The surface that the binder covers is formed by neighboring helices and an adjoining loop of the target, a hemerythrin family protein. Aromatic and aliphatic side chains fill its middle, and charged ones lie around the rim. The binder is an 88-residue minibinder that meets this surface with its first two helices and the loop between them. All structures and effects on binding described here are computed predictions, not laboratory measurements.

Target sequence: MAFLDWTTQYDLGVTSMDAQHKALVASMNALHARAEAGAPGDELLRLVDSLADLTQRHFAAEEEHMERIGFPGLTSHKGIHVTLLDKLATHRADVAAKGAPDEKFFAFRRFWLTSHITGIDTKYAEHGAKATVAAAR

Starting binder sequence: SRRRRRRRERILNIIFEILMFAFDYLVDDDEDAFRIFEQLSQEFLRDVRSVLRRRADDDDDDDIIEEILALFRRFLRRFRRRVRRRRQ

Predicted structure:
């Protein structure tokens, strides 16, 4: 049983974003498994940095998608991404000081990712679908 | 209108930022508390989206914000009650 299992409730129906969200889940699960196994702190920090880099690249791609479809909430959604990246920097510093991520580190990322997908990202997925229907008329 | 849609998205996104902040300040290092926060946050965000849909044509932000604040107070009450119950 992985730390966070993908379920269909997380599928937005935007193929590229769904694939990137799945990649974030896989990266988080891999980090969690290494932490549970007691991996060395320098390895865990490298995995934290890899997850952060993947997250930054995902946000850039997601923002480009929202811009492409003319999503009205793009600017405010970018704000959420900035806030998250600032929190991740704080979390990295904590991991460096403690030598390993704790359970709250993982719980925050699980909360954030699942709630952001189901609560926030669905809005641009809904918008994209409506824009396609409107254009076809 | 596009202006109304931008306003609704801004409100929803501010609420989500508040939840990210609330996690750090309200949630003890306790797996049960983590799971309770996660569940209640998803329910709360669902309720917020419902309000925004029902009031999509409403130009009065004060009524929308007041209803969302009531939902947030309920979320906090439920979280504290559920965490307290677990500790007993």
């Amino acid at each position: 049983m992985a730390f966070l299992d993908w379920t269909t409730q997380y599928d937005l129906g935007v193929t590229s974003m769904d694939a990137q969200h799945k990649a974030l889940v896989a990266s988080m699960n891999a980090l969690h498994a290494r932490a549970e196994a007691g991996a060395p702190g320098d390895e865990l920090l490298r995995l934290v940095d890899s997850l952060a880099d993947l997250t930054q690249r995902h946000f850039a791609a997601e923002e480009e998608h929202m811009e492409r479809i003319g999503f009205p909430g793009l600017t405010s959604h970018k704000g959420i991404h900035v806030t998250l990246l600032d929190k991740l920097a704080t979390h990295r510093a904590d991991v460096a000081a403690k030598g390993a991520p704790d359970e709250k580190f993982f719980a925050f990322r699980r909360f954030w990712l699942t709630s952001h997908i189901t609560g926030i990202d669905t809005k641009y997925a809904e918008h994209g679908a409506k824009a396609t229907v409107a254009a076809a008329r | 209108s596009r202006r109304r849609r931008r306003r609704r998205e801004r409100i929803l996104n501010i609420i989500f930022e508040i939840l990210m902040f609330a996690f750090d300040y309200l949630v003890d290092d306790d797996e049960d508390a983590f799971r309770i926060f996660e569940q209640l946050s998803q329910e709360f965000l669902r309720d917020v989206r419902s309000v925004l849909r029902r009031r999509a044509d409403d130009d009065d932000d004060d009524d929308i914000i007041e209803e969302i604040l009531a939902l947030f107070r309920r979320f906090l009450r439920r979280f504290r009650r559920r965490v307290r119950r677990r500790r007993q």

Each trial is compared with the parent sequence, meaning the best design so far. Residues of the target are labelled as such; all others belong to the binder.

Trial 1. Mutating Glu9 to Asp and Phe34 to His is predicted to leave a much weaker binder. In helix 1, Glu9 rests against target Phe71, Gly73 and Lys123 and forms a salt bridge with that lysine. The shorter Asp keeps the bridge but no longer reaches target Phe71 or Gly73. In helix 2, His34 keeps the old neighbors, although Glu31 loses its salt bridge to target Arg110. Lost reach at position 9 is a plausible cause, but neither mutation is isolated, and both are dropped.

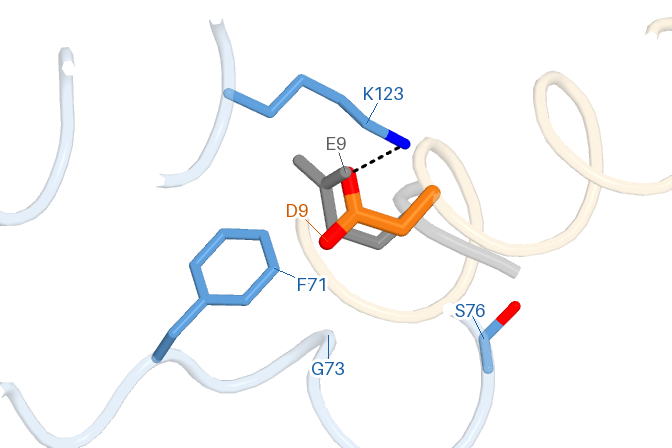
Glu9 to Asp near target Phe71, Gly73, Ser76 and Lys123, with the old side chain gray, the new one orange and target residues blue. The close-ups each come from a single predicted structure, whose polar contacts are dashed; some don't hold up in repeat predictions, and the text doesn't count them.

Trial 2. The pairing of Phe23 to Glu with Leu45 to Tyr seems to hurt predicted binding severely. Phe23, in helix 1, lies against target Lys104, Ala107, Phe108 and Phe111, while Leu45, in helix 2, only grazes target Ser115 and Gly119. The variant cannot be placed reliably on the target. Burying a carboxylate in a largely nonpolar patch is probably costly, though the bulkier tyrosine may contribute. The parent sequence stands.

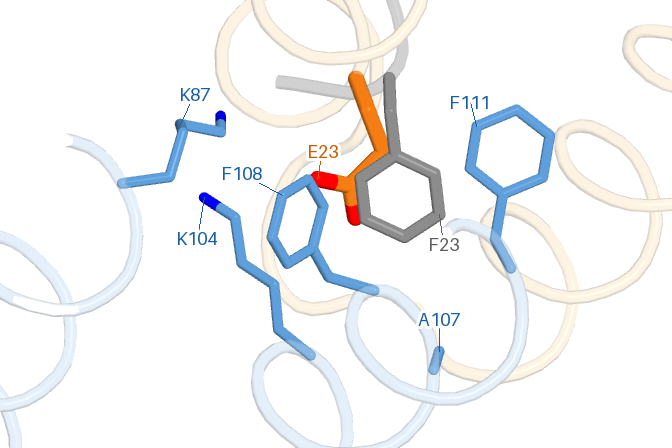
Phe23 to Glu, with target Lys104, Ala107, Phe108 and Phe111.

Trial 3. The modelled complex bearing Phe23 to Lys and Phe34 to Tyr is likely far looser than with the parent sequence. Both original rings touch target Lys104 and Ala107, and no dependable arrangement emerges for their replacements. Lys23 would bring positive charge to a nonpolar patch beside a target lysine, which looks more disruptive than an added hydroxyl at position 34. Neither is kept.

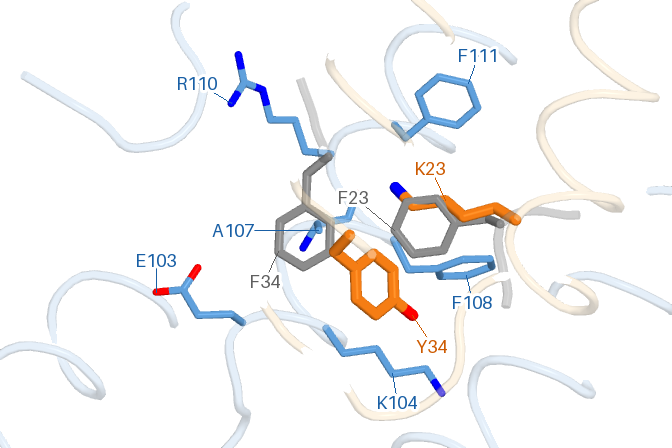
Phe23 to Lys and Phe34 to Tyr, with target Glu103, Lys104, Ala107, Phe108 and Phe111.

Trial 4. If Glu31 to Asn and Arg35 to Lys are engineered into helix 2, the target is expected to find the binder a far looser partner. Asn31 removes an acid from beside target Glu103 but gives up the salt bridge to target Arg110. Arg35 leans on that same arginine despite their like charges, whereas Lys35 finds no lasting contact. The bridge from Glu9 to target Lys123 also disappears. These losses may outweigh any relief from repulsion, and the pair is discarded.

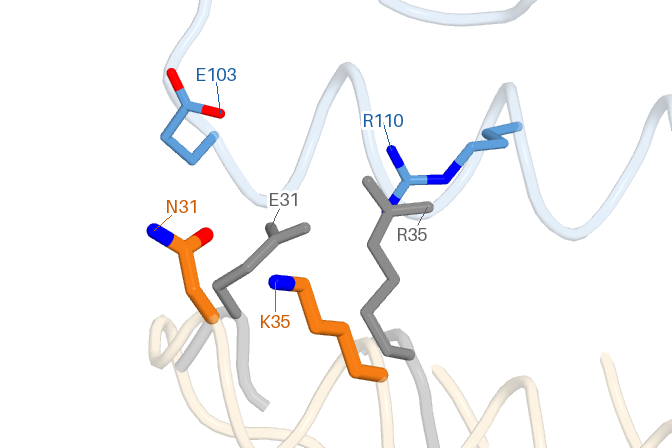
Glu31 to Asn and Arg35 to Lys, with target Glu103 and Arg110.

Trial 5. The variant with Arg5 to Lys and Phe37 to Leu behaves in the prediction as a badly compromised binder. In the parent sequence, Arg5 in helix 1 touches target Pro72, and Phe37 in helix 2 meets target Phe111. Losing that aromatic pairing could matter, but without a trustworthy structure the cause stays open. Neither mutation goes forward.

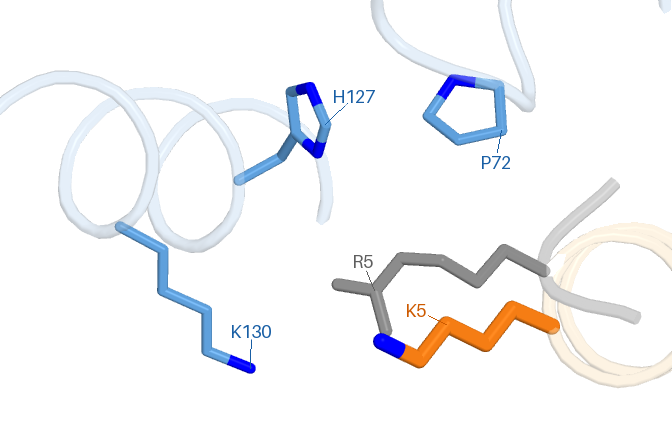
Arg5 to Lys, with target Pro72, His127 and Lys130.

Trial 6. Mutating Arg2 to Tyr and Arg5 to Ala is predicted to give a stronger binder. At the start of helix 1, Arg2 makes a hydrogen bond to the backbone of target Gly70. Tyr2 instead settles against target Pro72, which the small Ala5 still touches. Aromatic rings often stack well on proline, which may explain the gain, although the two mutations are not separated. Both enter the parent sequence.

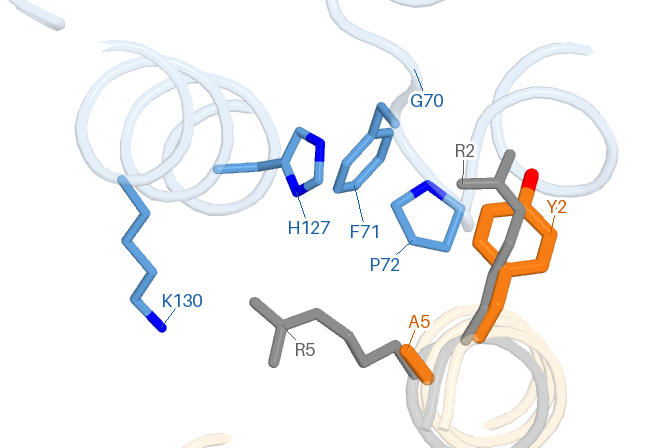
Arg2 to Tyr and Arg5 to Ala, with target Gly70, Phe71 and Pro72.

Trial 7. The pairing of Phe16 to Gln with Gln42 to Ile seems to help predicted binding. Phe16, in helix 1, sits among target Ile80, Trp112, Ser115, His116 and Ile120. Gln16 covers less of that surface but hydrogen bonds to target Ser115 and His116. In helix 2, Ile42 trades a hydrogen bond to target Thr114 for nonpolar contact with it. Leu19, Met20 and Leu45 also gain contact with target Phe111, Leu84 and Ser115, respectively, suggesting that the helices seat more closely. Both mutations are carried forward.

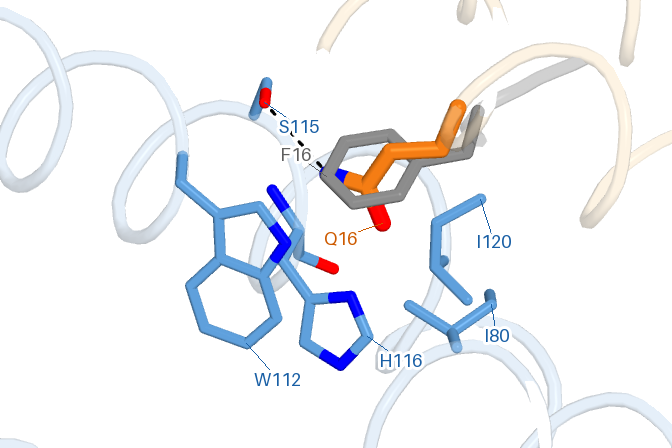
Phe16 to Gln, with target Ile80, Trp112, Ser115, His116 and Ile120.

Trial 8. The modelled complex bearing Glu9 to Phe and Met20 to Ile is likely looser than with the parent sequence. Phe9 adds contact with target Pro72 but cannot form the salt bridge to target Lys123. Further along helix 1, the branched Ile20 keeps target Phe108 and Trp112 but falls short of target Thr83 and Leu84. Either loss could be responsible, and both mutations are set aside.

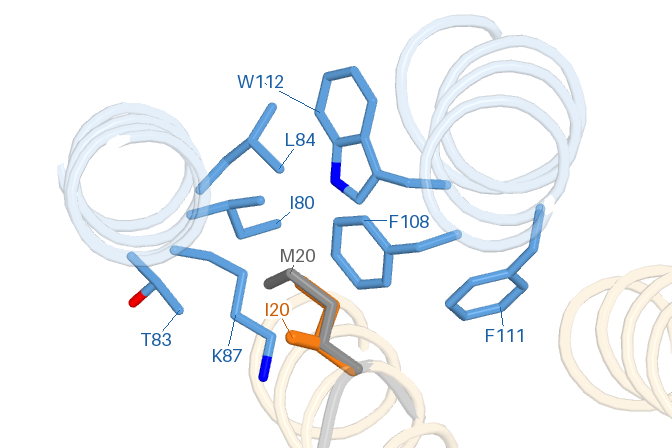
Met20 to Ile, with target Thr83, Leu84, Phe108 and Trp112.

Trial 9. If Phe21 to Glu and Asp29 to Glu are introduced, the target is expected to find the binder an essentially unchanged partner. Phe21, in helix 1, has no stable contact, while Glu21 forms a salt bridge with target Lys87. In the loop, Asp29 skims target Glu103 and Lys104, and Glu29 holds neither. The new bridge brings no evident net gain, perhaps because water competes for exposed charges. The parent sequence is retained.

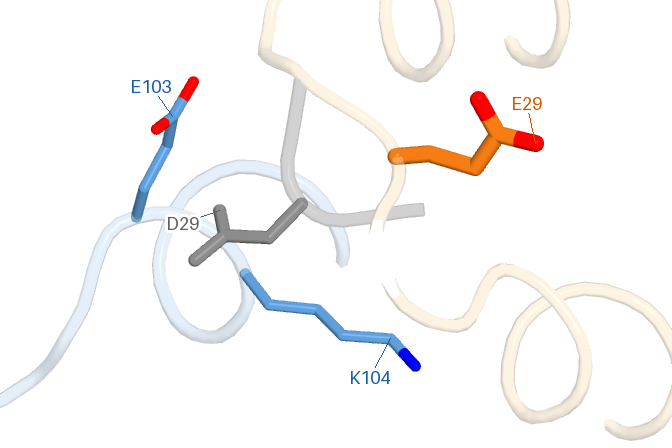
Asp29 to Glu, with target Glu103 and Lys104.

Trial 10. The variant with Arg6 to His and Leu12 to Asn is computed to be a severely compromised binder. In helix 1, Arg6 rests on target Pro72, and Leu12 on target Ile120 and Lys123. Their replacements hardly reach these partners. Ala5 also leaves target Pro72, and Glu9 loses its salt bridge, so this end of the helix appears to loosen as a whole. Both mutations are dropped.

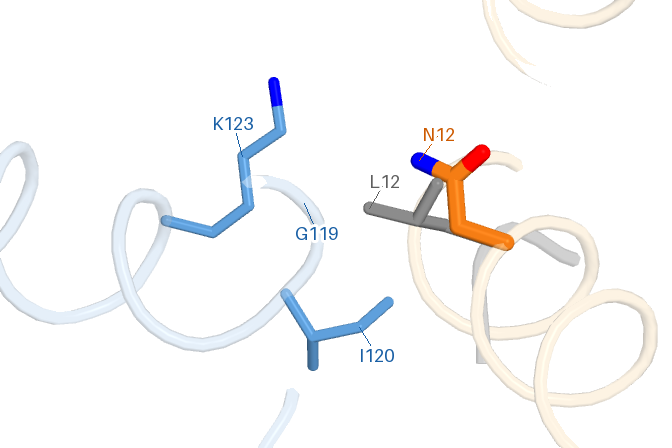
Leu12 to Asn, with target Gly119, Ile120 and Lys123.

Trial 11. Mutating Asn13 to Ala and Asp29 to Glu is predicted to leave a roughly equally good binder. Ala13, in helix 1, loses the hydrogen bond to target Ser76 but still touches that serine and target Ile80. Glu29 again makes no lasting contact. The hydrogen bond therefore looks dispensable, and the parent sequence stays as it is.

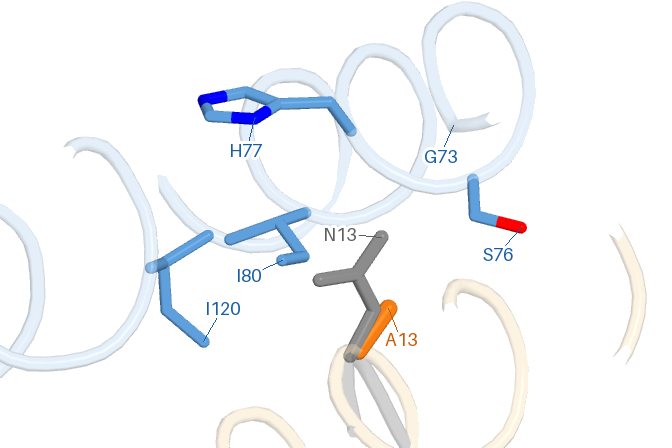
Asn13 to Ala, with target Ser76, His77 and Ile80.

Trial 12. The pairing of Glu9 to Lys with Glu38 to Phe seems to hurt predicted binding greatly. Glu9 pairs with target Lys123, while Glu38, in helix 2, bridges to target Arg110 and hydrogen bonds to target Thr114. No reliable complex emerges for the variant. Removing both acids and setting a lysine opposite a lysine probably spoils the charge match on both helices. Neither change is kept.

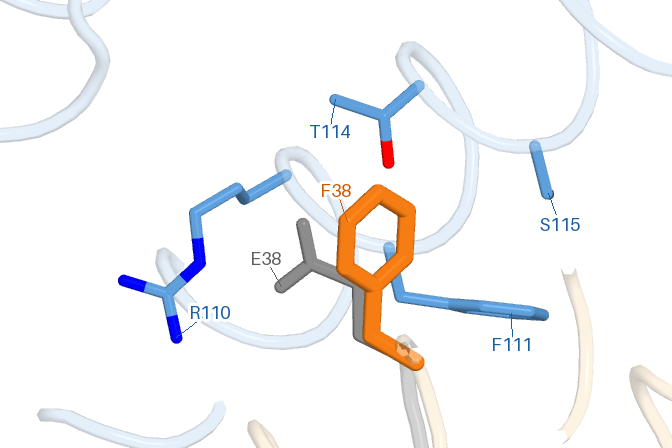
Glu38 to Phe, laid onto the earlier design's pose, with target Arg110, Phe111, Thr114 and Ser115.

Trial 13. The modelled complex bearing Tyr2 to Phe and Arg49 to Ile is likely looser than with the parent sequence. Phe2 stays against target Pro72. Arg49, in helix 2, hydrogen bonds to the backbone of target Thr118 and Gly119 and extends along target Thr122 and Lys123, whereas Ile49 touches only the glycine. The contacts point to position 49 as the likelier cause, since isoleucine has neither the reach nor the side-chain donors. The pair is discarded.

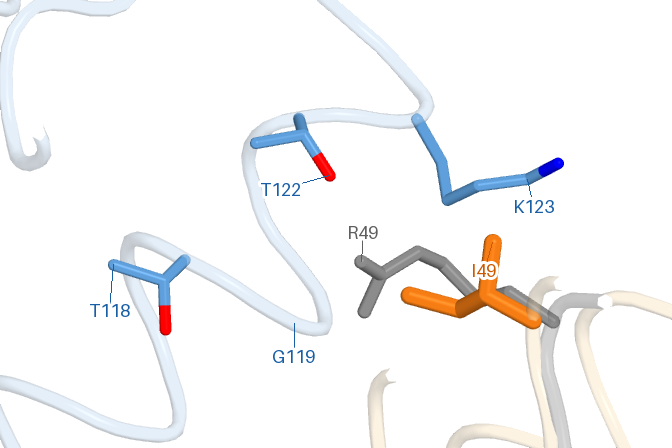
Arg49 to Ile, with target Thr118, Gly119, Thr122 and Lys123.

Trial 14. If Asn13 to Ala and Met20 to Ile are built in, the target is expected to hold the binder about as tightly as before. Ala13 again gives up its hydrogen bond. Ile20 loses target Leu84 but this time keeps target Thr83 along with the aromatic contacts. Its tolerance here suggests that Glu9 to Phe is the larger problem in trial 8. The parent sequence is unchanged.

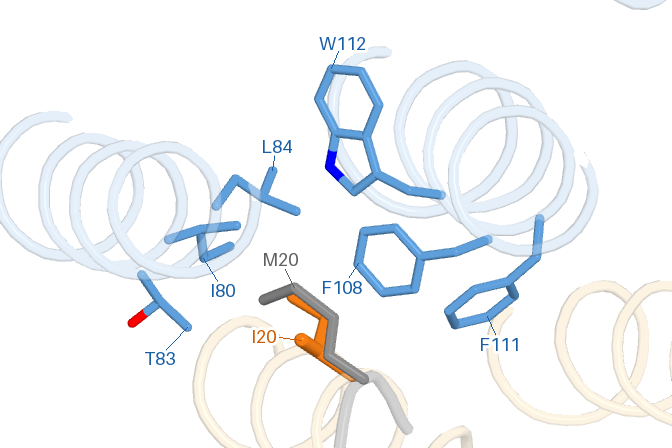
Met20 to Ile, with target Ile80, Thr83, Leu84, Phe108 and Trp112.

Trial 15. The variant with Phe23 to Leu and Ser41 to Ala behaves in the prediction as a heavily compromised binder. Leu23 retains target Phe108 and Phe111 but loses target Lys104 and Ala107. In helix 2, Ala41 touches target Phe111 as the serine does. Farther away, Glu9 loses its salt bridge and Leu12 leaves target Ile120. Position 23 may need the breadth of a ring as well as nonpolar character. Neither mutation goes forward.

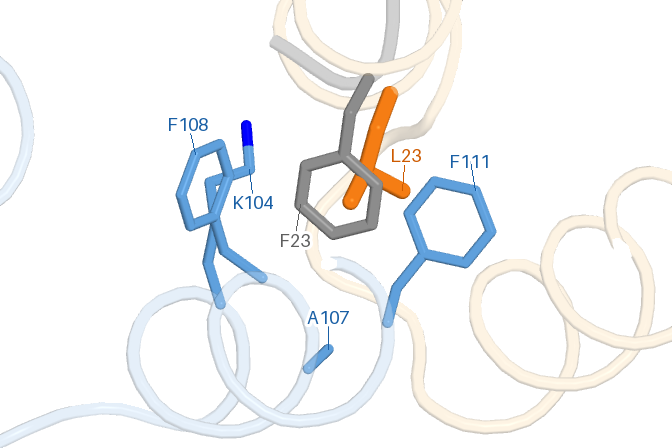
Phe23 to Leu, with target Lys104, Ala107, Phe108 and Phe111.

Trial 16. Mutating Arg10 to His and Phe34 to Asn is predicted to leave binding about the same. His10, in helix 1, preserves the contact with target Ser76. Asn34 keeps target Ala107 but lets go of target Glu103 and Lys104. The ring at position 34 thus appears unnecessary, which adds to the suspicion on Glu9 to Asp in trial 1. The parent sequence stands.

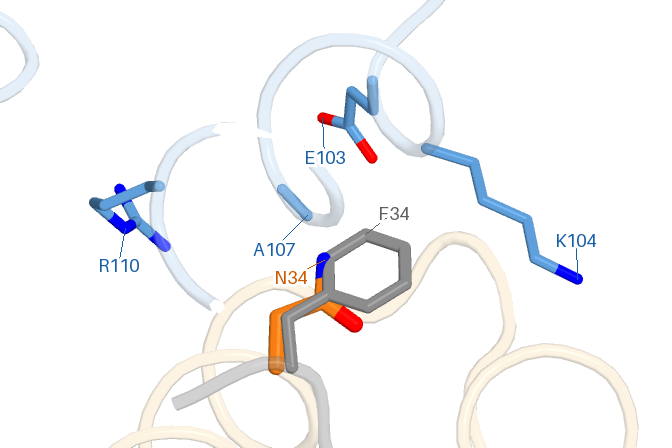
Phe34 to Asn, with target Glu103, Lys104, Ala107 and Arg110.

Trial 17. The pairing of Leu12 to Arg with Phe23 to Lys seems to hurt predicted binding severely. Leu12 lies on target Ile120 and Lys123, and Phe23 spans the patch from target Lys104 to target Phe111. The variant has no dependable placement, but each mutation would put positive charge on nonpolar surface next to a target lysine, a probable mismatch. Both are dropped.

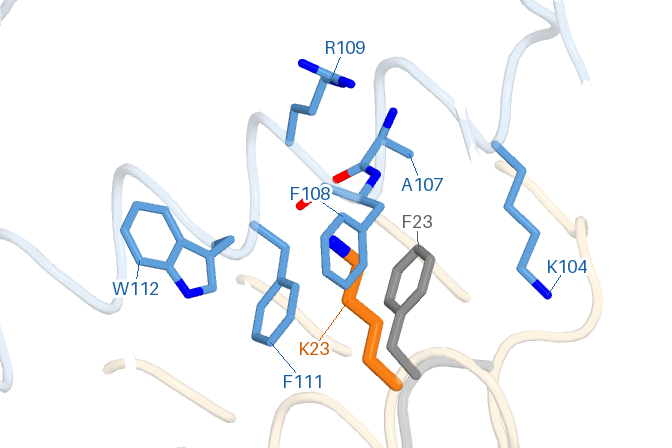
Phe23 to Lys, laid onto the earlier design's pose, with target Lys104, Ala107, Phe108 and Phe111.

Trial 18. The modelled complex bearing Arg6 to Gly and Phe23 to Val is likely far looser than with the parent sequence. Its geometry is too uncertain to assign new contacts. Glycine removes the side chain that meets target Pro72, and valine is probably too small to cover the surface under Phe23. Both residues also favor helices less. Neither is adopted.

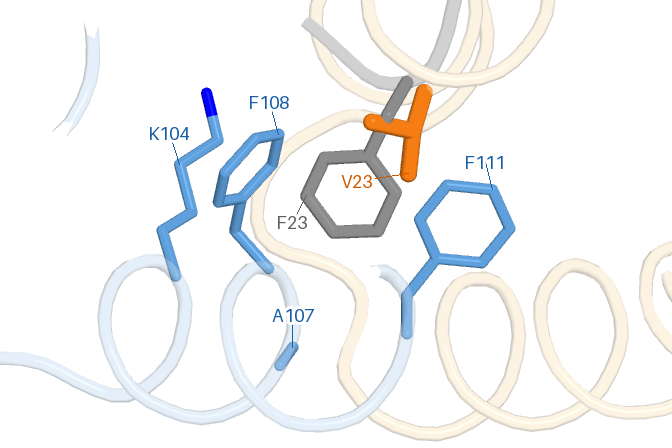
Phe23 to Val, with target Lys104, Ala107, Phe108 and Phe111.

The best design overall is the parent sequence from trial 7, carrying Arg2 to Tyr, Arg5 to Ala, Phe16 to Gln and Gln42 to Ile. It is predicted to bind better than the start, and its interface is modelled with confidence.

Final binder sequence: SYRRARRRERILNIIQEILMFAFDYLVDDDEDAFRIFEQLSIEFLRDVRSVLRRRADDDDDDDIIEEILALFRRFLRRFRRRVRRRRQ

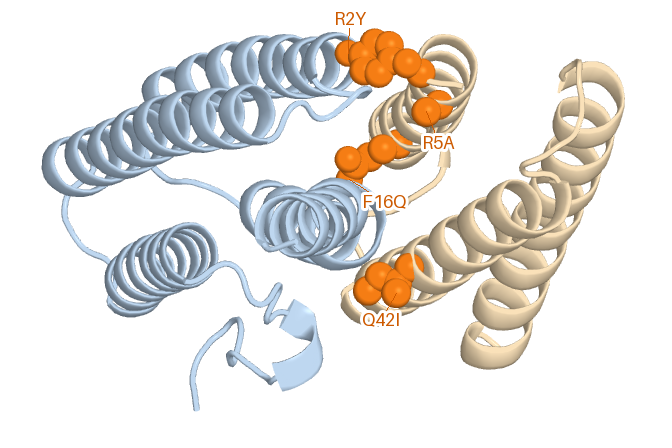
The whole final complex, with the target pale blue, the binder pale orange and side chains that differ from the start as orange spheres.

Because the mutations come in pairs, preferences at single positions are inferences. At the center, the predictions favor Phe23 against target Ala107, Phe108 and Phe111, supported by Phe37 and a nonpolar Met or Ile at position 20. Nearby they favor Gln16 hydrogen bonding to target Ser115 and His116, together with nonpolar Ile42. Toward the start of helix 1, they favor an aromatic residue at position 2 with a small one at position 5 beside target Pro72, and Leu12 on target Ile120.

Around the rim, they favor long charged side chains: Glu9 for target Lys123, Glu31 and Glu38 for target Arg110, and Arg49 for the backbone of target Thr118 and Gly119. Positions 10, 13, 21, 29 and 34 tolerate some change without predicted gain. The changes to avoid are shrinking or charging Phe23, making Leu12 polar, shortening Arg6, and removing the reach or charge of the rim residues, even by substitutions that look conservative.